# Mutating a nanobody against a sigma-70 region 4 protein

The target is an RNA polymerase sigma-70 region 4 domain-containing protein from Bacillaceae, possibly a single domain of it.

Target sequence: MEEKEITKEDVLFYLDMIGSIYGPSFKPKIGKLKPYYSLIKERDSEEYKRFIYVYHNYRDCLKEREKTILDFQYGLKGKIPSLKEIGAYFGISSSRTSKIRNNAERQITSEIRKFLYGKSREYFML

Starting nanobody (VHH): DVQLQASGGGSVQAGGSLRLSCVASQNLSIDWFLGWYRQVPGSQRERVALIFRESEFYAGSVEGRFTISRDNAKNSIYLQMNNLKPEDSAVYYCRAFKRKIYWGQGTQVTVSS

The two are predicted to dock like this:
């Protein structure tokens, strides 16, 4: 059976899960985690499957290191390592790893915006 | 369909506080994204705050001054707004999102200098 097309609500769900920076500043409260952090502990849930489905549809826009970092962070490689452990794998700091992760999520966000609005920038629907 | 009813807006002097409430027509689990947005005439609606389980997000312009919360027993979402400024004047809309996006009708906040 052919999988249904990704809907607008599917991609918006992903964007909310990563705490997408859509506009100049929208940040998690200090001491609070991105929404997906609790979701990746429930990998049998329909919410996790929806999140991962969207990720897989956009994952190929990323470079190999970016893919690997998000695959780890999203629980696709079994046990979820800390940013420090991921950084050690690549010989970089946890701060550098966090920046690479954030940039990878921004790149996926950019591709989702093209999907939602074509080449024009539209702020509807957020 | 989920119906959302926002209330608690009003007029207040700069430096004052307001608490917005949003009541849902049905119980919303912790698996719903709940948020507050605001809009001034002629501008796009902008995100103010978002809550999902234990995660909270805020626009930089309101961080430290606004707090989003939920009370699942009352099917309610709140926005506590402290140290209000004239630039906070807008219509405030609550939003609920799991499968589909649902919006409240909005409540006016007016902050005078």
């Amino acid at each position: 059976m052919e999988e249904k097309e990704i809907t607008k609500e599917d991609v918006l769900f992903y964007l909310d899960m990563i705490g997408s920076i859509y506009g100049p500043s929208f940040k998690p409260k200090i001491g609070k985690l991105k929404p997906y952090y609790s979701l990746i502990k429930e990998r049998d849930s329909e919410e996790y499957k929806r999140f991962i489905y969207v990720y897989h549809n956009y994952r190929d826009c990323l470079k190999e290191r970016e893919k690997t970092i998000l695959d780890f962070q999203y629980g696709l490689k079994g046990k979820i390592p800390s940013l420090k452990e991921i950084g050690a794998y690549f010989g970089i700091s946890s701060s550098r790893t966090s920046k690479i992760r954030n940039n990878a999520e921004r790149q996926i966000t950019s591709e989702i915006r093209k999907f939602l609005y074509g080449k024009s920038r539209e702020y509807f629907m957020l | 369909d989920v119906q959302l009813q926002a209330s608690g807006g009003g007029s207040v002097q700069a430096g004052g506080s307001l608490r917005l409430s949003c009541v849902a027509s049905q119980n919303l689990s912790i698996d719903w994204f709940l948020g507050w947005y605001r809009q001034v005439p002629g501008s796009q609606r902008e995100r103010v705050a978002l809550i999902f389980r234990e995660s909270e997000f805020y626009a930089g312009s309101v961080e430290g001054r606004f707090t989003i919360s939920r009370d699942n027993a009352k099917n309610s979402i709140y926005l506590q707004m402290n140290n209000l400024k004239p630039e906070d004047s807008a219509v405030y809309y609550c939003r609920a999102f799991k499968r589909k996006i649902y919006w409240g009708q909005g409540t006016q906040v007016t902050v005078s200098s």

The site combines a helical face (target E9, L12, F13 and D16), a neighboring patch around M17 and P35, and the charged E42, E47 and R50. Numbering is sequential along each chain rather than by an antibody scheme. All structures and outcomes here are computed predictions, untested by experiment. Each step mutates the baseline, the best design so far.

## R99S

Binder R99, in CDR3, lies near the like-charged target R50. R99S is predicted to be strongly unfavorable for binding. The variant has no reliable pose, and the contacts do not explain why removing an apparent repulsion is costly.

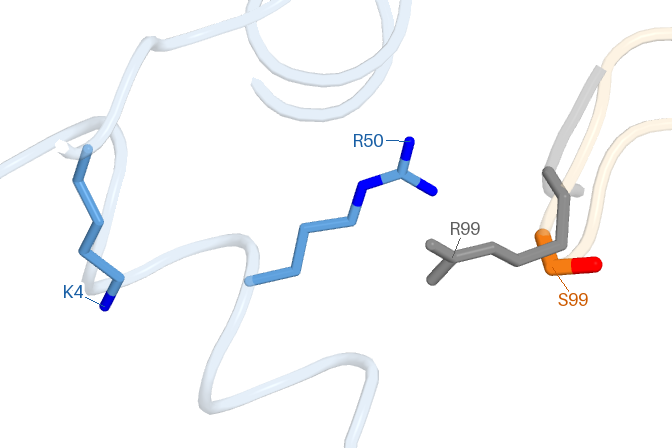
R99S near target K4 and R50, with the old side chain gray, the new one orange and target residues blue. Only one of the repeated predictions is pictured each time, with dashes for its possible hydrogen bonds; only those that persist from model to model count as bonds in the text.

## F57M

In CDR2, binder F57 rests against target G19, K34 and P35. In silico, the F57M variant's affinity improves greatly, and it becomes the baseline. Methionine keeps G19 and P35 and trades K34 for target F26, K27 and P28, probably because a flexible chain follows this surface better than a rigid ring. Binder L50 now meets target D16, while binder R47 loses its salt bridge to D16 and F97 its contact there.

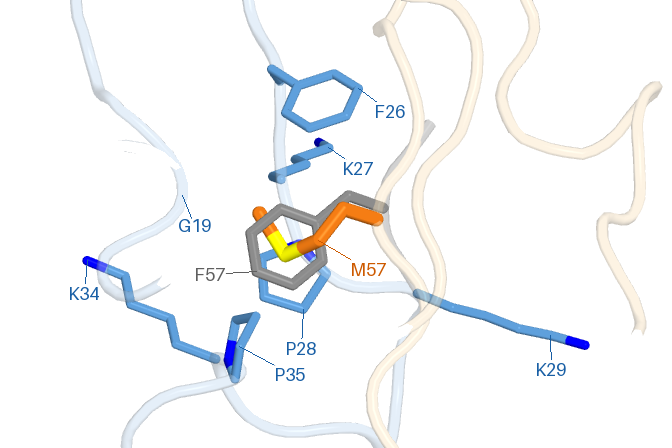
F57M with target G19, F26 to K29, K34 and P35.

## F33V/F97L/R99S

Binder F33 (CDR1) touches target F13, D16, M17 and P35; F97 (CDR3) touches E9, L12 and F13; and R99 is near target R50. Computationally, the triple mutant binds more favorably, and all three mutations are carried forward.

V33 retains F13 and D16, L97 retains L12 and F13, and S99 only grazes E9 and R50. Binder F52 gains target F13, binder R47 regains its D16 bridge, and binder D31 meets target E47, which loses its bridge to binder K98. Smaller side chains may let the helix settle closer, but no mutation can be credited individually. R99S, costly earlier, is at least tolerated in this context.

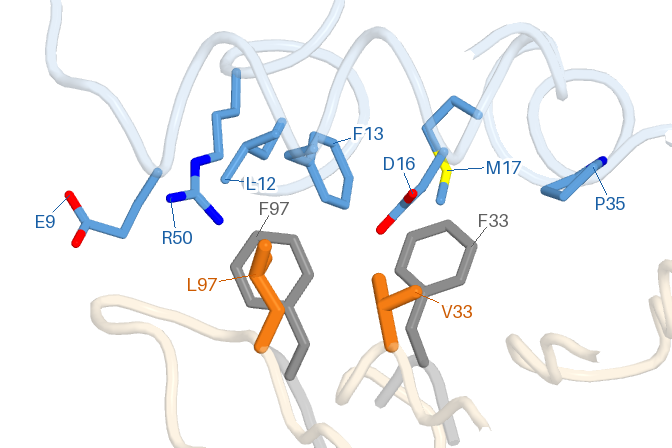
F33V and F97L with target E9, L12, F13, D16, M17, P35 and R50.

## F52L/K98S/S99N

Binder F52 (CDR2) sits among target F13, M17, P35 and L39. In CDR3, the K98 backbone hydrogen-bonds to target R50, and S99 is peripheral. In the F52L/K98S/S99N variant, the predicted interaction is greatly weakened. S98 keeps the backbone bond and N99 stays peripheral, but L52 loses F13 and L39, and binder R53 loses its bridge to target E47. Reduced hydrophobic contact is a plausible cause, though this step does not isolate it.

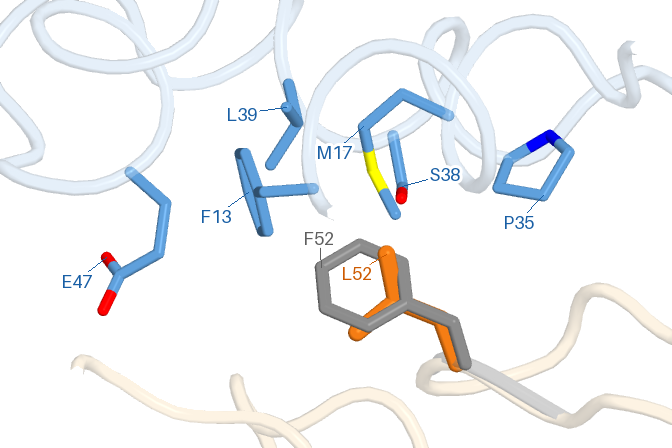
F52L with target F13, M17, P35, S38, L39 and E47.

## E56P

Binder E56 (CDR2) lies against target K29, forming a salt bridge and a backbone hydrogen bond. E56P is predicted to be highly unfavorable. P56 has no stable target contact, binder L50 and M57 lose target F26, and binder S55 loses its bond to the target L33 backbone. Proline lacks both the charge and an amide hydrogen, and probably disrupts the pairing of the backbones.

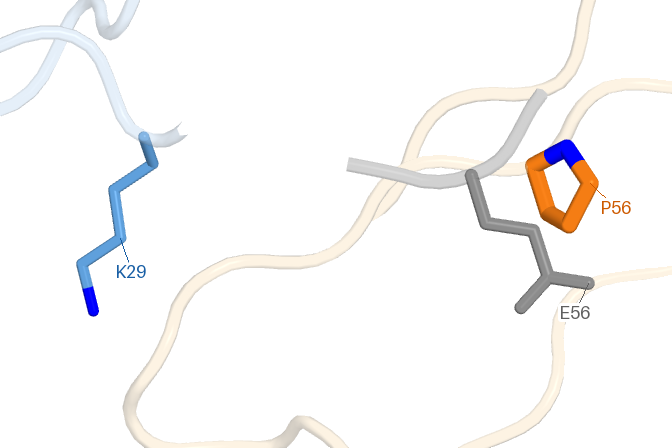
E56P beside target K29.

## R53K/M57R/Y58W

In CDR2, binder R53 bridges target E42 and E47, M57 covers the patch around F26, and Y58 pairs with the K27 backbone while touching K29. The variant's computed affinity falls far below the baseline. K53 keeps the E42 bridge and touches S38, but R57 and W58 make no lasting contact, and binder E56 loses its backbone bond to K29. A charge at 57 may suit this largely nonpolar patch poorly, although the other mutations could contribute.

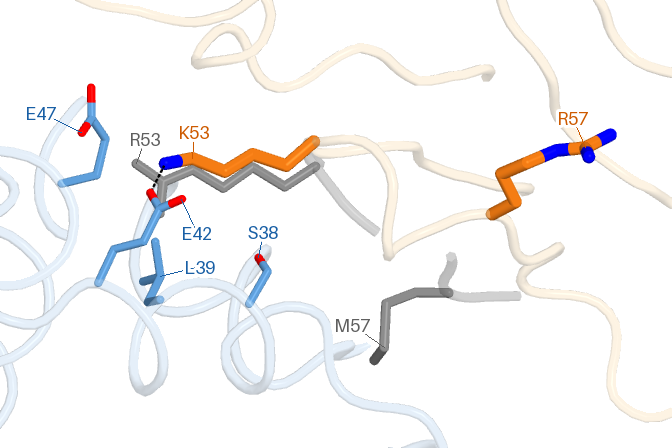
M57R and R53K with target S38, L39, E42 and E47, the old binder superimposed on the new pose.

## E56I/L97R/S99T

Binder E56 holds target K29, L97 contacts L12 and F13, and S99 skims E9 and R50. Computationally, the binder carrying E56I/L97R/S99T binds far less favorably. It cannot be placed with confidence. Losing the K29 salt bridge and putting a charge against hydrophobic residues are both possible causes.

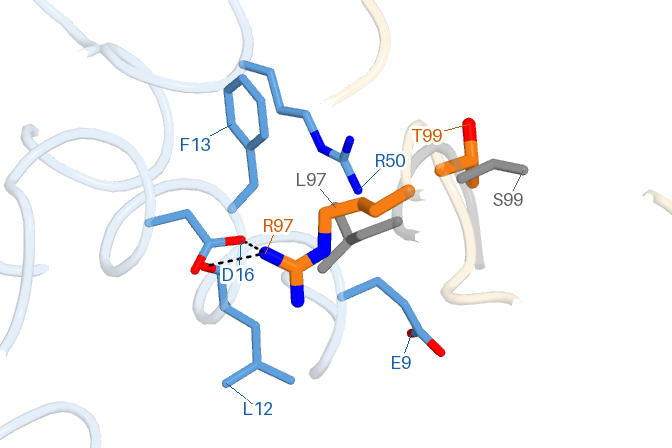
L97R and S99T with target E9, L12, F13, D16 and R50.

## M57F

Binder M57 contacts target G19, F26, K27, P28 and P35. With phenylalanine restored, the modelled interaction is much weaker. The ring touches G19, I21 and G31 instead. Binder R47 and L50 lose target F26 and binder F52 loses P35, although binder Q44 gains P24. Methionine is thus preferred in both backgrounds, apparently because it helps seat the binder against F26.

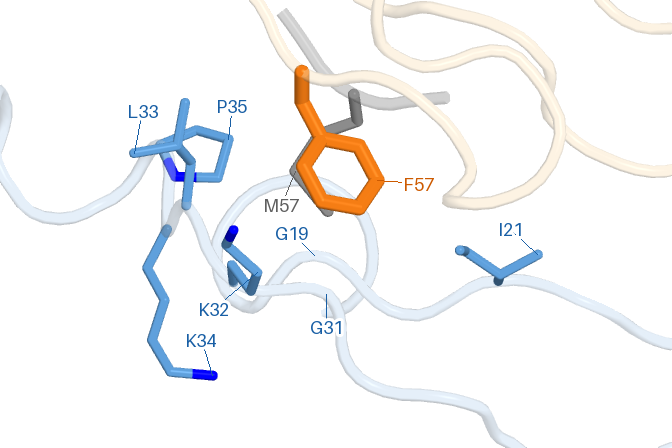
M57F with target G19, I21 and G31 to P35.

## F52L

Binder F52, which contacts target F13, M17, P35 and L39, is now mutated alone. F52L is predicted to be very unfavorable for binding. No dependable pose emerges. This mutation could therefore account for the loss in F52L/K98S/S99N, and leucine is probably too small to span the patch.

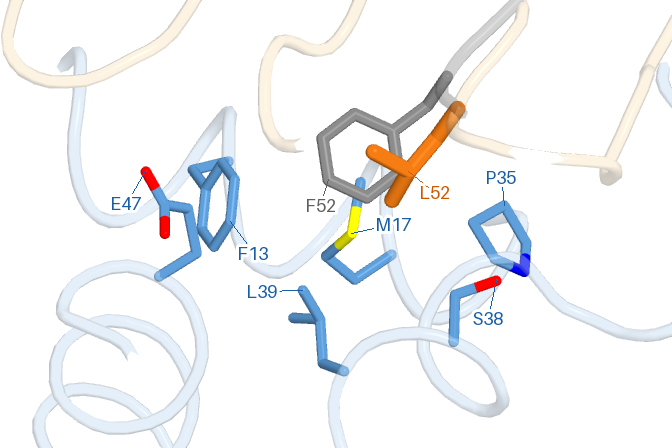
F52L alone, with target F13, M17, P35, S38, L39 and E47.

## Y58L

Binder Y58 bonds to the target K27 backbone and leans on K29. In silico, the Y58L variant's affinity is on par with the baseline, which stays in place. Leucine keeps both interactions, and binder Q44 gains target Y123. The ring seems dispensable because the hydrogen bond comes from the backbone.

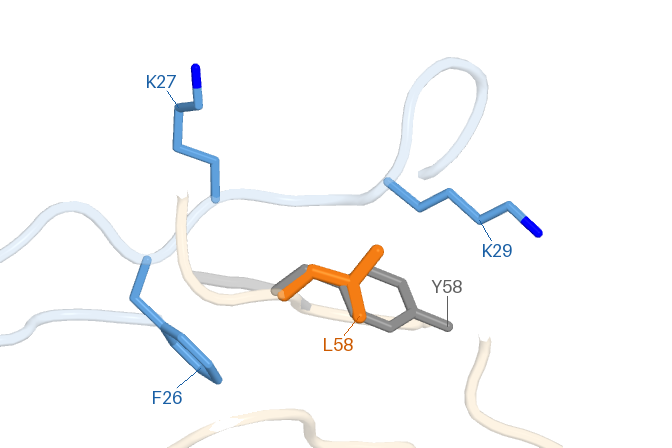
Y58L with target F26, K27 and K29.

## F52N

Binder F52 spans the hydrophobic patch of target F13, M17, P35 and L39. Computationally, the F52N binder compares very poorly with the baseline. Asparagine retains only M17. Together with F52L, this suggests that the position needs a large nonpolar surface.

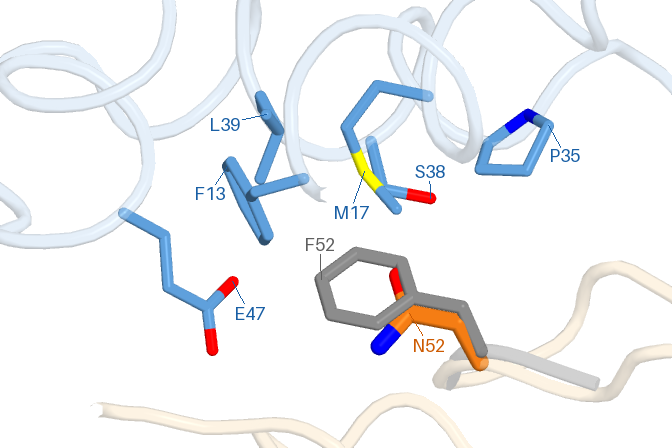
F52N with target F13, M17, P35, S38, L39 and E47.

## K100R

Binder K100, in CDR3, makes only glancing contact with target E9. In the K100R variant, the predicted interaction is preserved, and the baseline is kept. Arginine is equally marginal, as might be expected of a conservative change at the rim.

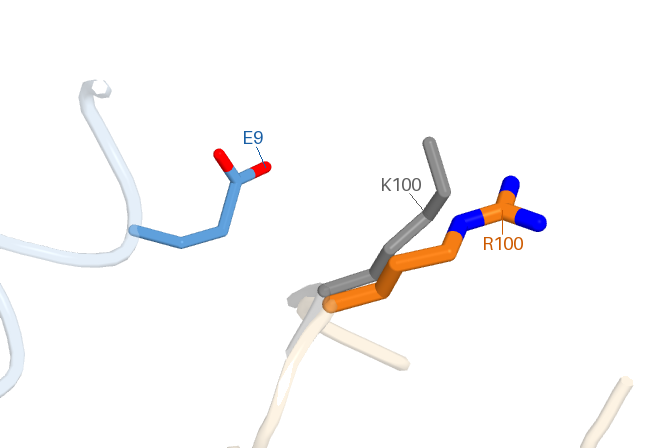
K100R near target E9.

## L97V

Binder L97 lies against target L12 and F13. L97V is unfavorable for predicted binding. Valine holds no persistent contact, and binder R47 loses its bridge to target D16. The shorter side chain probably cannot reach the helix.

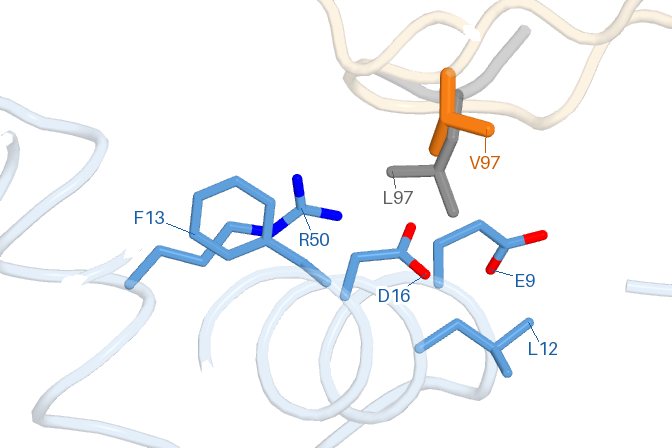
L97V with target E9, L12, F13, D16 and R50.

## K100G

This step removes the side chain of binder K100, which just brushes target E9. Computed affinity stays level with the baseline, which is retained. Glycine still skims E9, suggesting that the lysine contributes little.

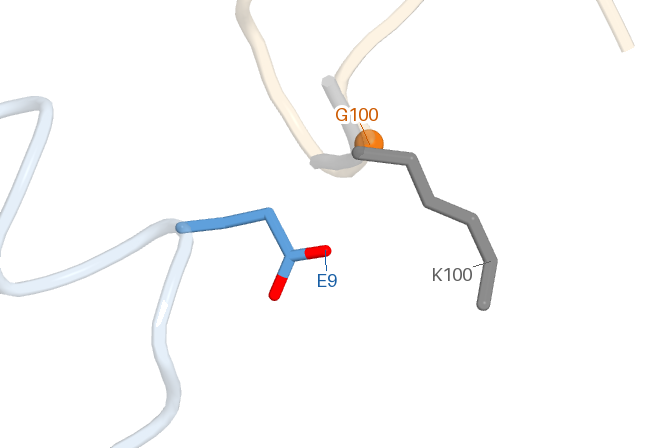
K100G near target E9.

## I101R

Binder I101, in CDR3, rests on target E9. Computationally, the I101R binder binds comparably to the baseline and does not replace it. Arginine forms a salt bridge with E9 and touches L12. The cost of desolvating the charges may offset these gains.

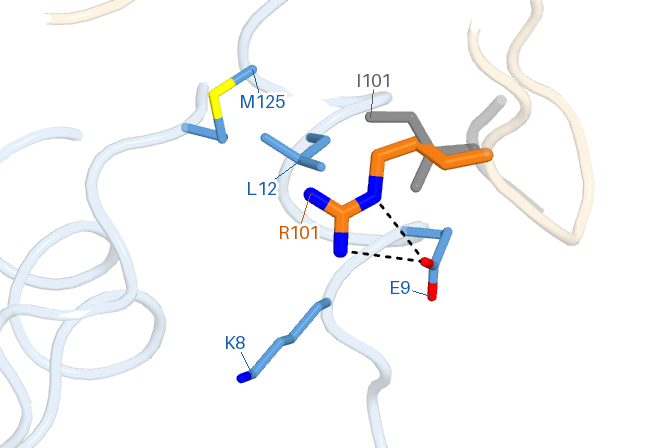
I101R with target K8, E9, L12 and M125.

## K100D

K100D reverses the charge of a binder residue on the fringe of target E9. The modelled interaction is preserved, and the baseline stands. Aspartate puts a like charge near E9 without evident penalty, probably because solvent screens it.

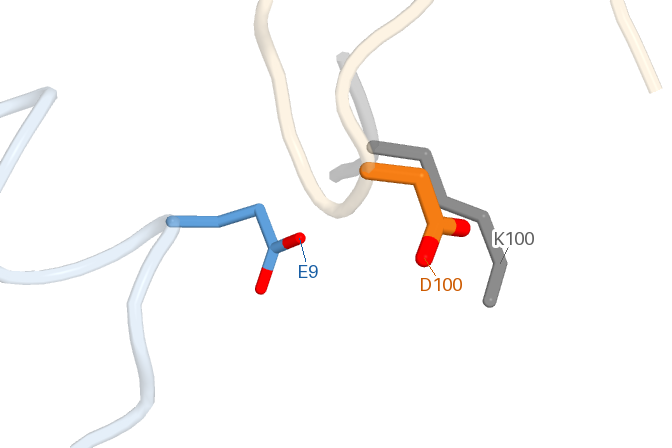
K100D near target E9.

## What the target asks of a binder

The best design is F33V/F57M/F97L/R99S. Its interface is confidently modelled, and it is predicted to bind far better than the starting nanobody.

Final sequence: DVQLQASGGGSVQAGGSLRLSCVASQNLSIDWVLGWYRQVPGSQRERVALIFRESEMYAGSVEGRFTISRDNAKNSIYLQMNNLKPEDSAVYYCRALKSKIYWGQGTQVTVSS

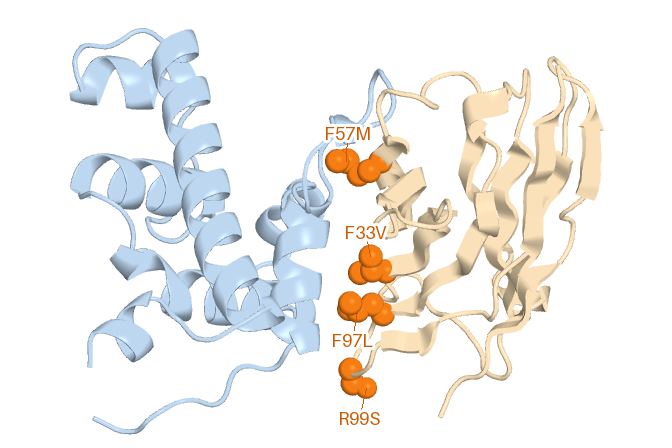
The final complex, with the target pale blue, the binder pale orange and side chains that differ from the start as orange spheres.

The predictions favor an interface carried largely by CDR2. Binder position 52 calls for a large aromatic against target F13, M17, P35 and L39, and position 57 for flexible methionine along target F26 to P28. Binder E56 and residue 58 pair with the backbone of target K29 and K27, with E56 adding a salt bridge and either tyrosine or leucine serving at 58.

On the helical face, the predictions favor leucine over valine at binder 97, with valine at 33 accepted alongside it. Binder R47 and R95 bridge target D16, and binder R53 bridges target E42 and E47, although none was mutated alone. Binder position 100 tolerates either charge or glycine, and 101 accepts isoleucine or arginine.

The changes to avoid are leucine or asparagine at binder 52, proline at 56, phenylalanine at 57, valine at 97, and R99S alone in the starting sequence. Arginine at 57 or 97 is suspect, but appears only alongside other mutations.